The binder covers a largely hydrophobic patch on its target, a DUF4382 domain-containing protein from Bacteroidota. The patch consists mostly of loops, with a short stretch of strand, and presents leucine and isoleucine side chains among polar groups. The 66-residue minibinder faces it with helices 3 and 4.

Target sequence: MRISNLFGLFVALLLVTGCDDNTEACDEGNKAVITIFNNSLCTPDVSVDGDEIASDMGILSLETVEVDAGNIDVEFDLAFISLCTAFDTSVTVACGDSVYIEFDGL

Starting binder sequence: SDDEEIVEAIWDYAEEHGEDAFIEALEAVDVGDQDFADAVADVVAMRGGSKSLMKRILRVLKRKLQ

Structure prediction before any mutation:
């Protein structure tokens, strides 16, 4: 069936392109989402633009935070003596972006 | 906690038998929830593991937490 094959292709294509992270964040005024994953055996304190969003962030855990679009600073602070290496990064995000940041402690 | 006591016993064993023995023993433990993973992280922090061992431990813990 020629029509059945076309519908299957369109549905698959729409599923690939149908992920829309933009709508809710932009509806609330110039917002983006940052997802942070702790991929380490350490428990850093996590700050986003100077605001601590997690204290002793659990190993293999996720934190999600909504931010104003723009240049966003993410900091991972550790004890003075730690197995892991501290990590700071900056990301530029636009309205409706969803950004993944991983702490691996390496 | 009981999980930390288990992990400390495995660590003490591994001091005589090496890093591979720690990983094998860790794999063999029938407990694999988040509390156990946290206990492993606490013991490694207290005992001073290496980055190489950390990566091997994380691989084991991720498999257990599936």
């Amino acid at each position: 069936m020629r029509i059945s094959n076309l519908f299957g292709l369109f549905v698959a294509l729409l599923l690939v392109t149908g992920c829309d992270d933009n709508t809710e964040a932009c509806d609330e005024g110039n917002k983006a989402v940052i997802t942070i994953f702790n991929n380490s055996l350490c428990t850093p304190d996590v700050s986003v633009d100077g605001d601590e969003i997690a204290s002793d962030m659990g190993i293999l855990s996720l934190e999600t935070v909504e931010v104003d679009a723009g240049n966003i600073d993410v900091e991972f602070d550790l004890a003075f003596i730690s197995l892991c290496t501290a990590f700071d990064t900056s990301v530029t995000v636009a309205c409706g972006d969803s950004v993944y940041i991983e702490f691996d402690g390496l | 906690s009981d999980d930390e006591e288990i992990v400390e016993a495995i660590w003490d064993y591994a001091e005589e038998h090496g890093e591979d023995a720690f990983i094998e023993a860790l794999e063999a433990v029938d407990v694999g929830d988040q509390d156990f993973a946290d206990a492993v992280a606490d013991v490694v922090a207290m005992r001073g593991g290496s980055k190489s061992l950390m990566k091997r431990i994380l691989r084991v813990l991720k498999r257990k937490l599936q």

All structures and effects on binding here are computed estimates, presumably reasonable but not measured. Each design is made from and compared with the baseline, the best binder so far, which at first is the starting sequence.

## Design 1: Q34L and L58A

Do Q34L and L58A disrupt the binder's association with the target?

Prediction: Yes, association is expected to be severely disrupted. In the baseline, binder Gln34 on helix 3 hydrogen-bonds to the backbone of target Ile59, while binder Leu58 on helix 4 rests against target Ser40, Leu41 and Leu60. The variant cannot be placed reliably on the target. Leucine has no side-chain hydrogen-bond donor and alanine offers little hydrophobic surface, so either replacement could be responsible. Neither is kept.

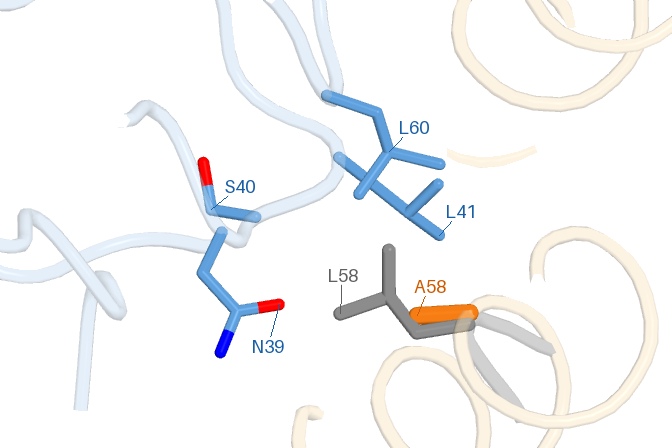
L58A is overlaid on the baseline pose, with the old side chain gray, the new one orange, and target Asn39, Ser40, Leu41 and Leu60 blue. Here and below, any dashes link polar atoms that lie close in one sampled model; only those that persist from model to model count as bonds in the text.

## Design 2: K55R

Is it correct to say that the K55R variant outperforms the baseline in binding the target?

Prediction: Incorrect; it is predicted to underperform. Binder Lys55 on helix 4 lies against target Leu106, which arginine only grazes. Both residues are positively charged, so the loss may reflect a poorer fit of arginine's broad, flat tip beside the leucine. Lysine stays.

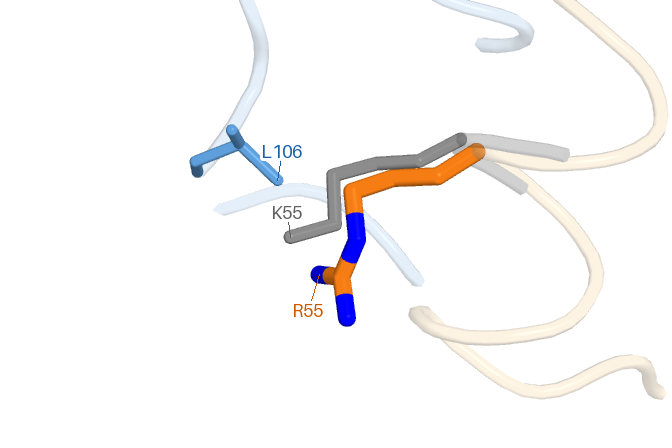
K55R is shown beside target Leu106.

## Design 3: A37K and L58Q

What's the likely effect of A37K with L58Q?

Prediction: Likely a large loss in binding. Binder Ala37 on helix 3 lightly brushes target Ile59, and binder Leu58 sits among target Ser40, Leu41 and Leu60. After the replacements, no dependable bound arrangement emerges. A polar amide probably suits those leucines poorly, though the long, charged lysine may also interfere. Both are dropped.

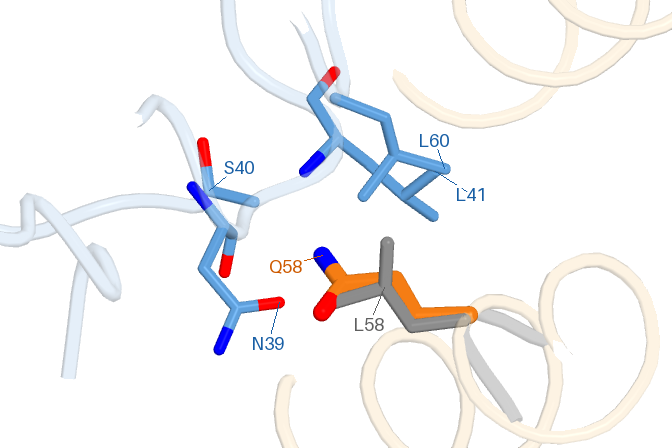
L58Q is overlaid on the baseline pose near target Asn39, Ser40, Leu41 and Leu60.

## Design 4: S50H

Does S50H strengthen how the binder holds onto the target?

Prediction: Yes, it strengthens modelled binding. Binder position 50 lies in the loop just before helix 4, and serine and histidine alike make only glancing contact with target Leu83. The contacts do not explain the gain. S50H enters the baseline.

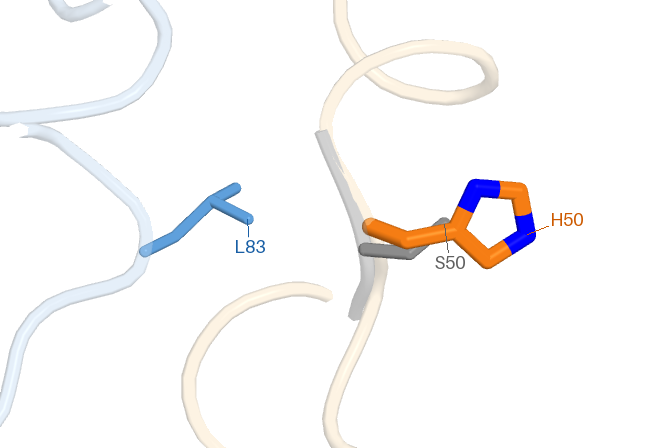
S50H is shown beside target Leu83.

## Design 5: A37V

Does A37V disrupt the binder's association with the target?

Prediction: Yes, computed association suffers greatly. In the current baseline, binder Ala37 fits against target Ile59, but with valine the binder finds no convincing position. Although valine is more hydrophobic, its branched side chain may crowd the isoleucine, and it is less suited to a helix. Alanine is retained.

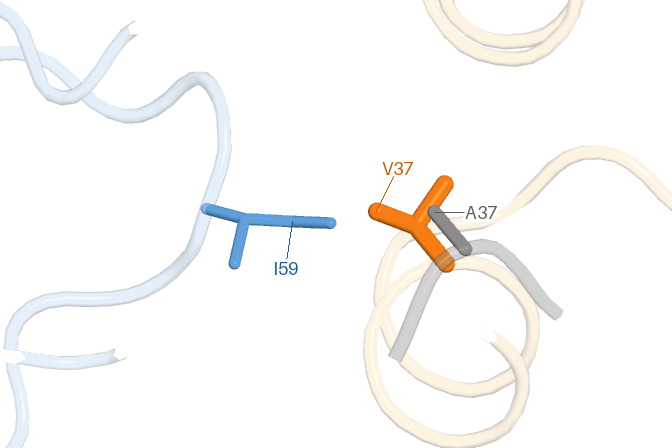
A37V is shown beside target Ile59.

## Design 6: A41V

Is it correct to say that the A41V variant binds better than the baseline?

Prediction: Incorrect; it is expected to underperform by a wide margin. Binder Ala41 on helix 3 nestles against target Leu41 and Ile59. The valine variant yields no trustworthy complex, which suggests that the helix approaches too closely here to admit extra methyl groups. The baseline is unchanged.

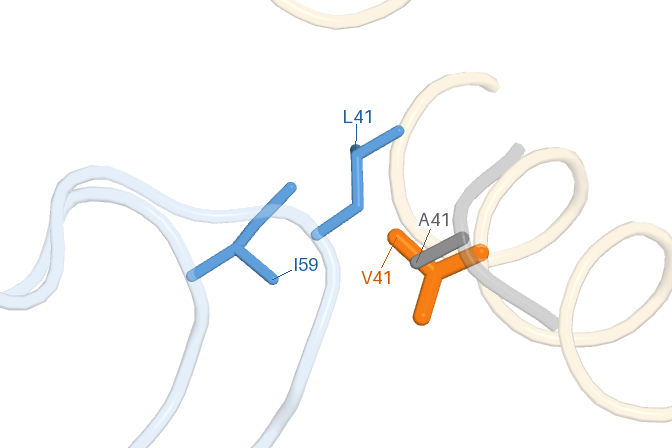
A41V is shown with target Leu41 and Ile59.

## Design 7: K51L and I57K

What's the likely effect of K51L with I57K?

Prediction: Likely a steep loss in binding. On helix 4, binder Lys51 lies along target Leu83 and Leu106 and hydrogen-bonds to target Thr85 and the Leu106 backbone. Binder Ile57 leans on target Leu41. The variant's placement is uncertain. Leucine cannot supply lysine's hydrogen bonds, and the new lysine brings charge to a hydrophobic contact, so either or both may be at fault. Neither is carried forward.

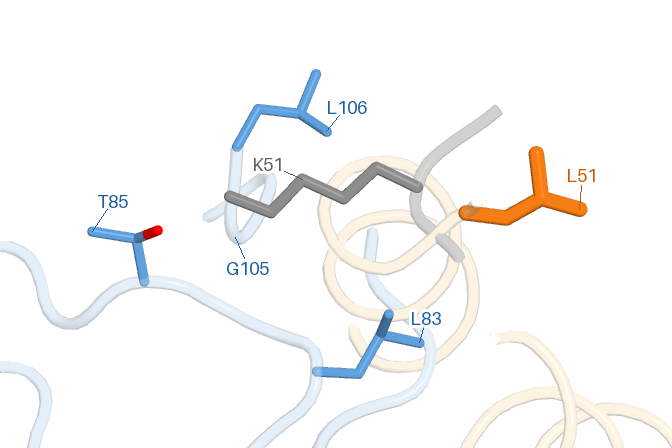
K51L is overlaid on the baseline pose near target Leu83, Thr85, Gly105 and Leu106.

## Design 8: L65D

Does L65D strengthen the binder's hold on the target?

Prediction: No, predicted binding gets much weaker. Binder Leu65, near the end of helix 4, meets target Leu60 in the baseline, whereas aspartate makes no lasting contact with the target. The short, charged side chain presumably cannot cover that leucine as a hydrophobic one does. The binder keeps Leu65.

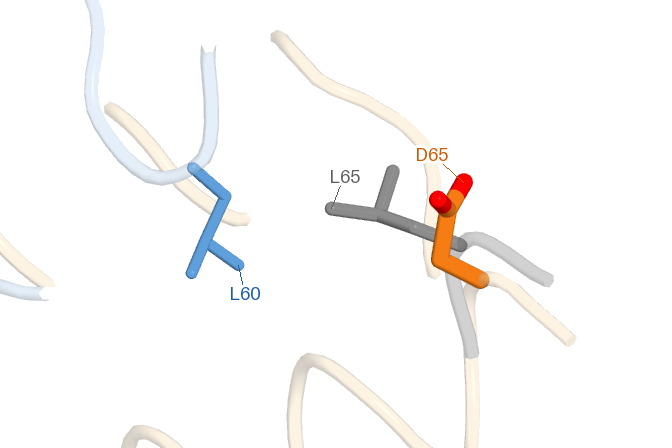
L65D is shown near target Leu60.

## Design 9: A41N and I57A

Do A41N and I57A disrupt association with the target?

Prediction: Yes, modelled association is badly disrupted. Binder Ala41 and Ile57 both touch target Leu41, and the alanine also meets target Ile59. No clear binding mode emerges for the variant. Asparagine may add polar bulk where space is scarce, while trimming isoleucine may leave a gap, but these effects cannot be separated. Both replacements are discarded.

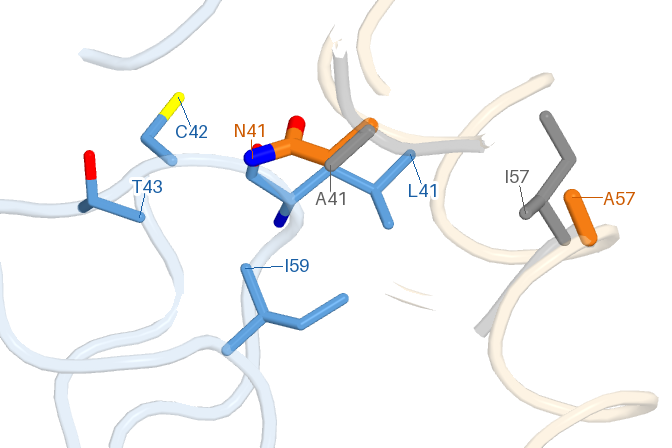
A41N and I57A are overlaid on the baseline pose near target Leu41, Cys42, Thr43 and Ile59.

## Design 10: Q34R and H50S

Is it correct to say that the variant with Q34R and H50S outperforms the baseline?

Prediction: Correct; it is predicted to bind better. Binder Gln34 hydrogen-bonds to the backbone of target Ile59, and Arg34 extends this bonding to the backbone of target Leu60. Arginine's length and donor-rich tip probably help it reach backbone carbonyl oxygens. Binder position 50 still only skims target Leu83.

This design becomes the baseline. Because H50S restores the original serine, Q34R is its only difference from the start and accounts for the gain over that sequence. Whether removing histidine helps alongside arginine is unknown.

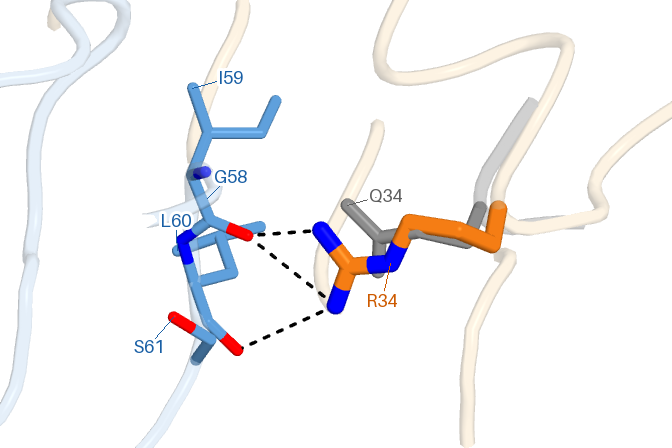
Q34R is shown with target Gly58, Ile59, Leu60 and Ser61.

## Design 11: K51F and L58Q

What's the likely effect of K51F with L58Q?

Prediction: Likely a major loss in binding. The variant has no reliable position on the target. Phenylalanine cannot reproduce binder Lys51's hydrogen bonds to target Thr85 and Leu106, and glutamine puts a polar group where binder Leu58 meets target Leu41 and Leu60. L58Q again accompanies a large loss, but its own share remains unresolved. The baseline stands.

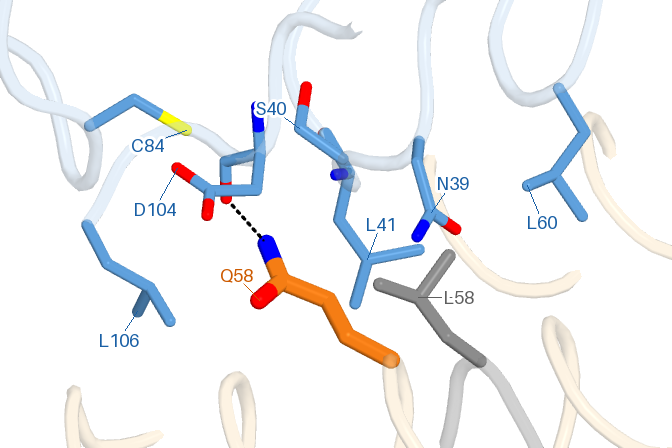
L58Q is shown with target residues including Ser40, Leu41 and Leu60.

## Design 12: A41I

Does A41I strengthen how the binder holds onto the target?

Prediction: No, binding is expected to get far weaker. Binder Ala41 tucks against target Leu41 and Ile59, and with isoleucine no credible complex is found. As with valine, the likely trouble is branched bulk: hydrophobic neighbours reward a larger side chain only if there is room for it. Alanine stays.

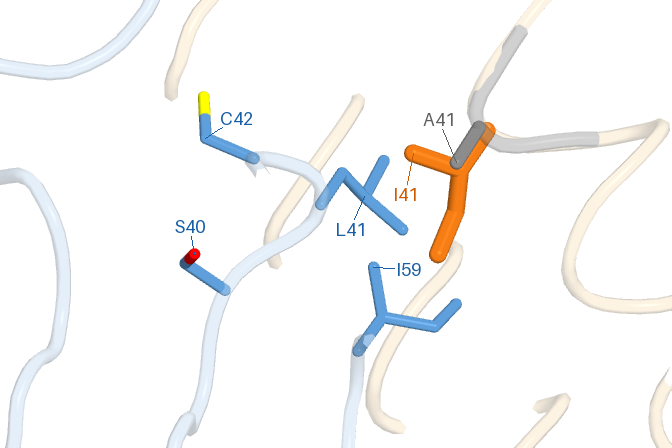
A41I is overlaid on the baseline pose near target Ser40, Leu41, Cys42 and Ile59.

## Design 13: D38Q and A41E

Do D38Q and A41E disrupt the binder's association with the target?

Prediction: Yes, a severe disruption is predicted. Binder Asp38 on helix 3 has only marginal contact with target Ile59, while binder Ala41 sits snugly against target Leu41 and Ile59. The variant's binding mode is unresolved. Crowding by a charged glutamate would fit the other results at binder position 41, although D38Q may contribute. Neither is adopted.

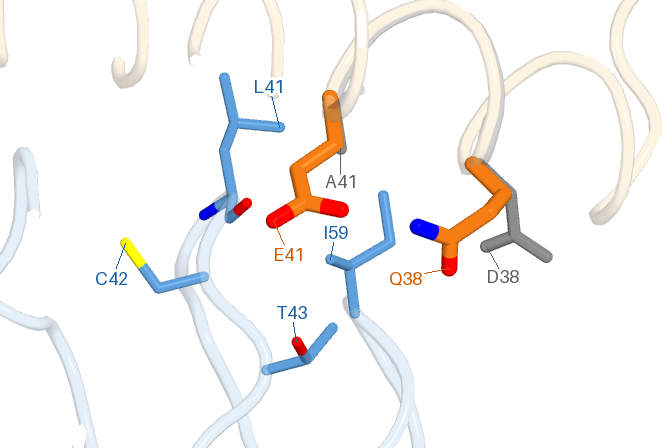
A41E and D38Q are overlaid on the baseline pose near target Leu41, Cys42, Thr43 and Ile59.

## Design 14: K51Y and L61R

Is it correct to say that K51Y with L61R improves on the baseline's binding?

Prediction: Incorrect; computed binding falls far short. Binder Lys51 engages target Leu83, Thr85 and Leu106, while binder Leu61 on helix 4 just reaches target Leu41, Ile59 and Leu60. The variant cannot be positioned with confidence. Tyrosine's rigid ring may fail to mimic flexible lysine, and arginine may bring unwelcome charge to a hydrophobic region. Both are left behind.

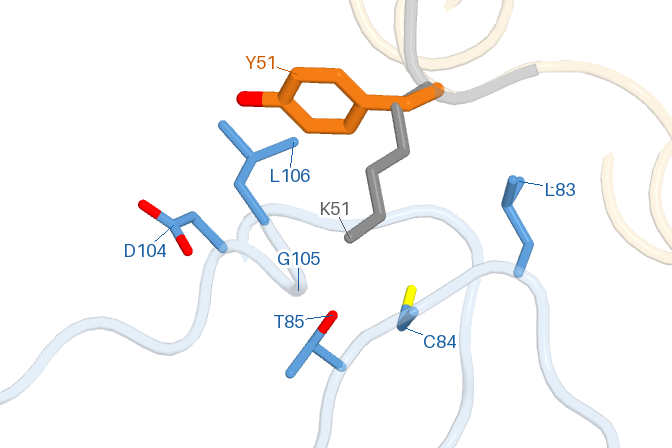
K51Y is overlaid on the baseline pose with target residues including Leu83, Thr85 and Leu106.

## Design 15: R34I and M54K

What's the likely effect of R34I with M54K?

Prediction: Likely a sharp loss in binding. Binder Arg34 bonds to the backbone of target Ile59 and Leu60, and binder Met54 on helix 4 fits among target Ser40, Leu41, Leu83 and Cys84. The variant gives no well-defined complex. Isoleucine lacks arginine's donors, and lysine would probably bury a charge; either could account for the result. The baseline remains.

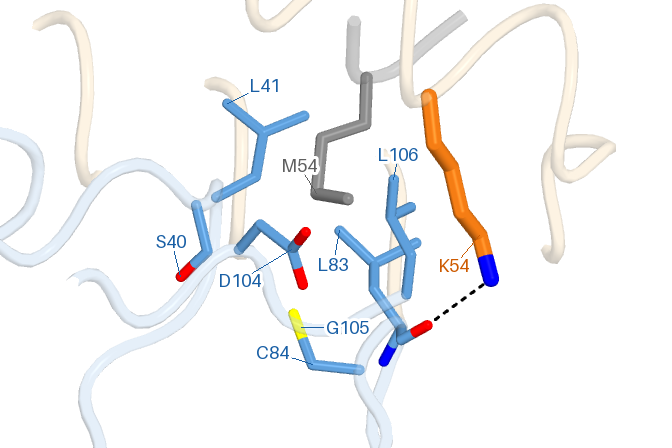
M54K is shown with target residues including Ser40, Leu41, Leu83 and Cys84.

## Design 16: R34E

Does R34E strengthen the binder's grip on the target?

Prediction: No, modelled binding gets much weaker. Binder Arg34's hydrogen bonds to target Ile59 and Leu60 disappear, and glutamate forms no persistent contact in their place. Binder Met54 also loses touch with target Ser40. A carboxylate cannot donate hydrogen bonds to backbone carbonyls, which probably explains why it fares poorly where glutamine and arginine both engage. Arginine is kept.

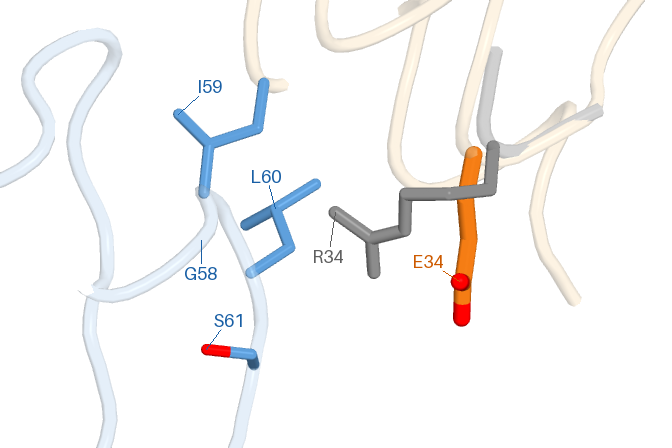
R34E is shown with target Gly58, Ile59, Leu60 and Ser61.

## Design 17: V31E and D38E

Do V31E and D38E disrupt association with the target?

Prediction: No, association is predicted to improve. Binder position 31 lies in a loop and has no consistent target contact as either valine or glutamate. Binder Glu38, like the aspartate before it, only grazes target Ile59. The contacts leave the gain unexplained, and neither replacement can be credited alone. Both enter the baseline.

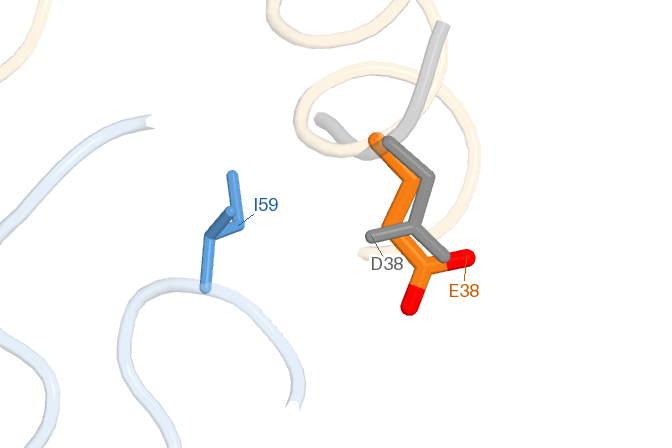
D38E is shown beside target Ile59.

## The overall best design

Design 17 is the best of the series and is predicted to bind far better than the start, from which it differs by V31E, Q34R and D38E.

Final binder sequence: SDDEEIVEAIWDYAEEHGEDAFIEALEAVDEGDRDFAEAVADVVAMRGGSKSLMKRILRVLKRKLQ

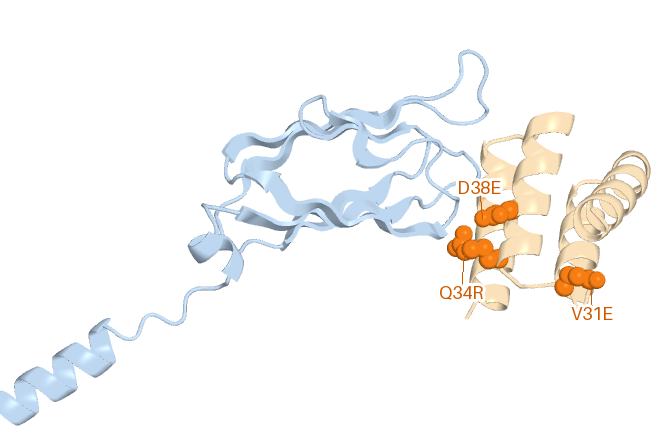
The final complex is shown with the target pale blue, the binder pale orange, and the side chains from V31E, Q34R and D38E as orange spheres.

## What this target wants from a binder

The predictions favor hydrophobic cover around target Leu41, supplied by binder Ala41, Val44, Met54, Ile57 and Leu58, along with leucine at binder position 65 near target Leu60. On helix 3, they favor small alanines at positions 37 and 41. Support for binder Met54, Ile57 and Leu58 comes from contacts and paired replacements, and for Val44 from contacts alone.

Around this core, they favor long hydrogen-bond donors. Binder Arg34, which reaches the backbone of target Ile59 and Leu60, has the clearest support. Binder Lys51, replaced only in pairs, bonds to target Thr85 and Leu106, and the unvaried binder Lys62 bonds to target Asn39. Lysine is preferred to arginine at binder position 55, and glutamates at 31 and 38 are favored together.

The predictions argue against enlarging binder Ala37 or Ala41 and against acidic residues at binder positions 34 and 65. With less certainty, they also discourage replacing binder Lys51 with leucine or an aromatic residue, shrinking the hydrophobic side chains of helix 4, or making them polar or charged.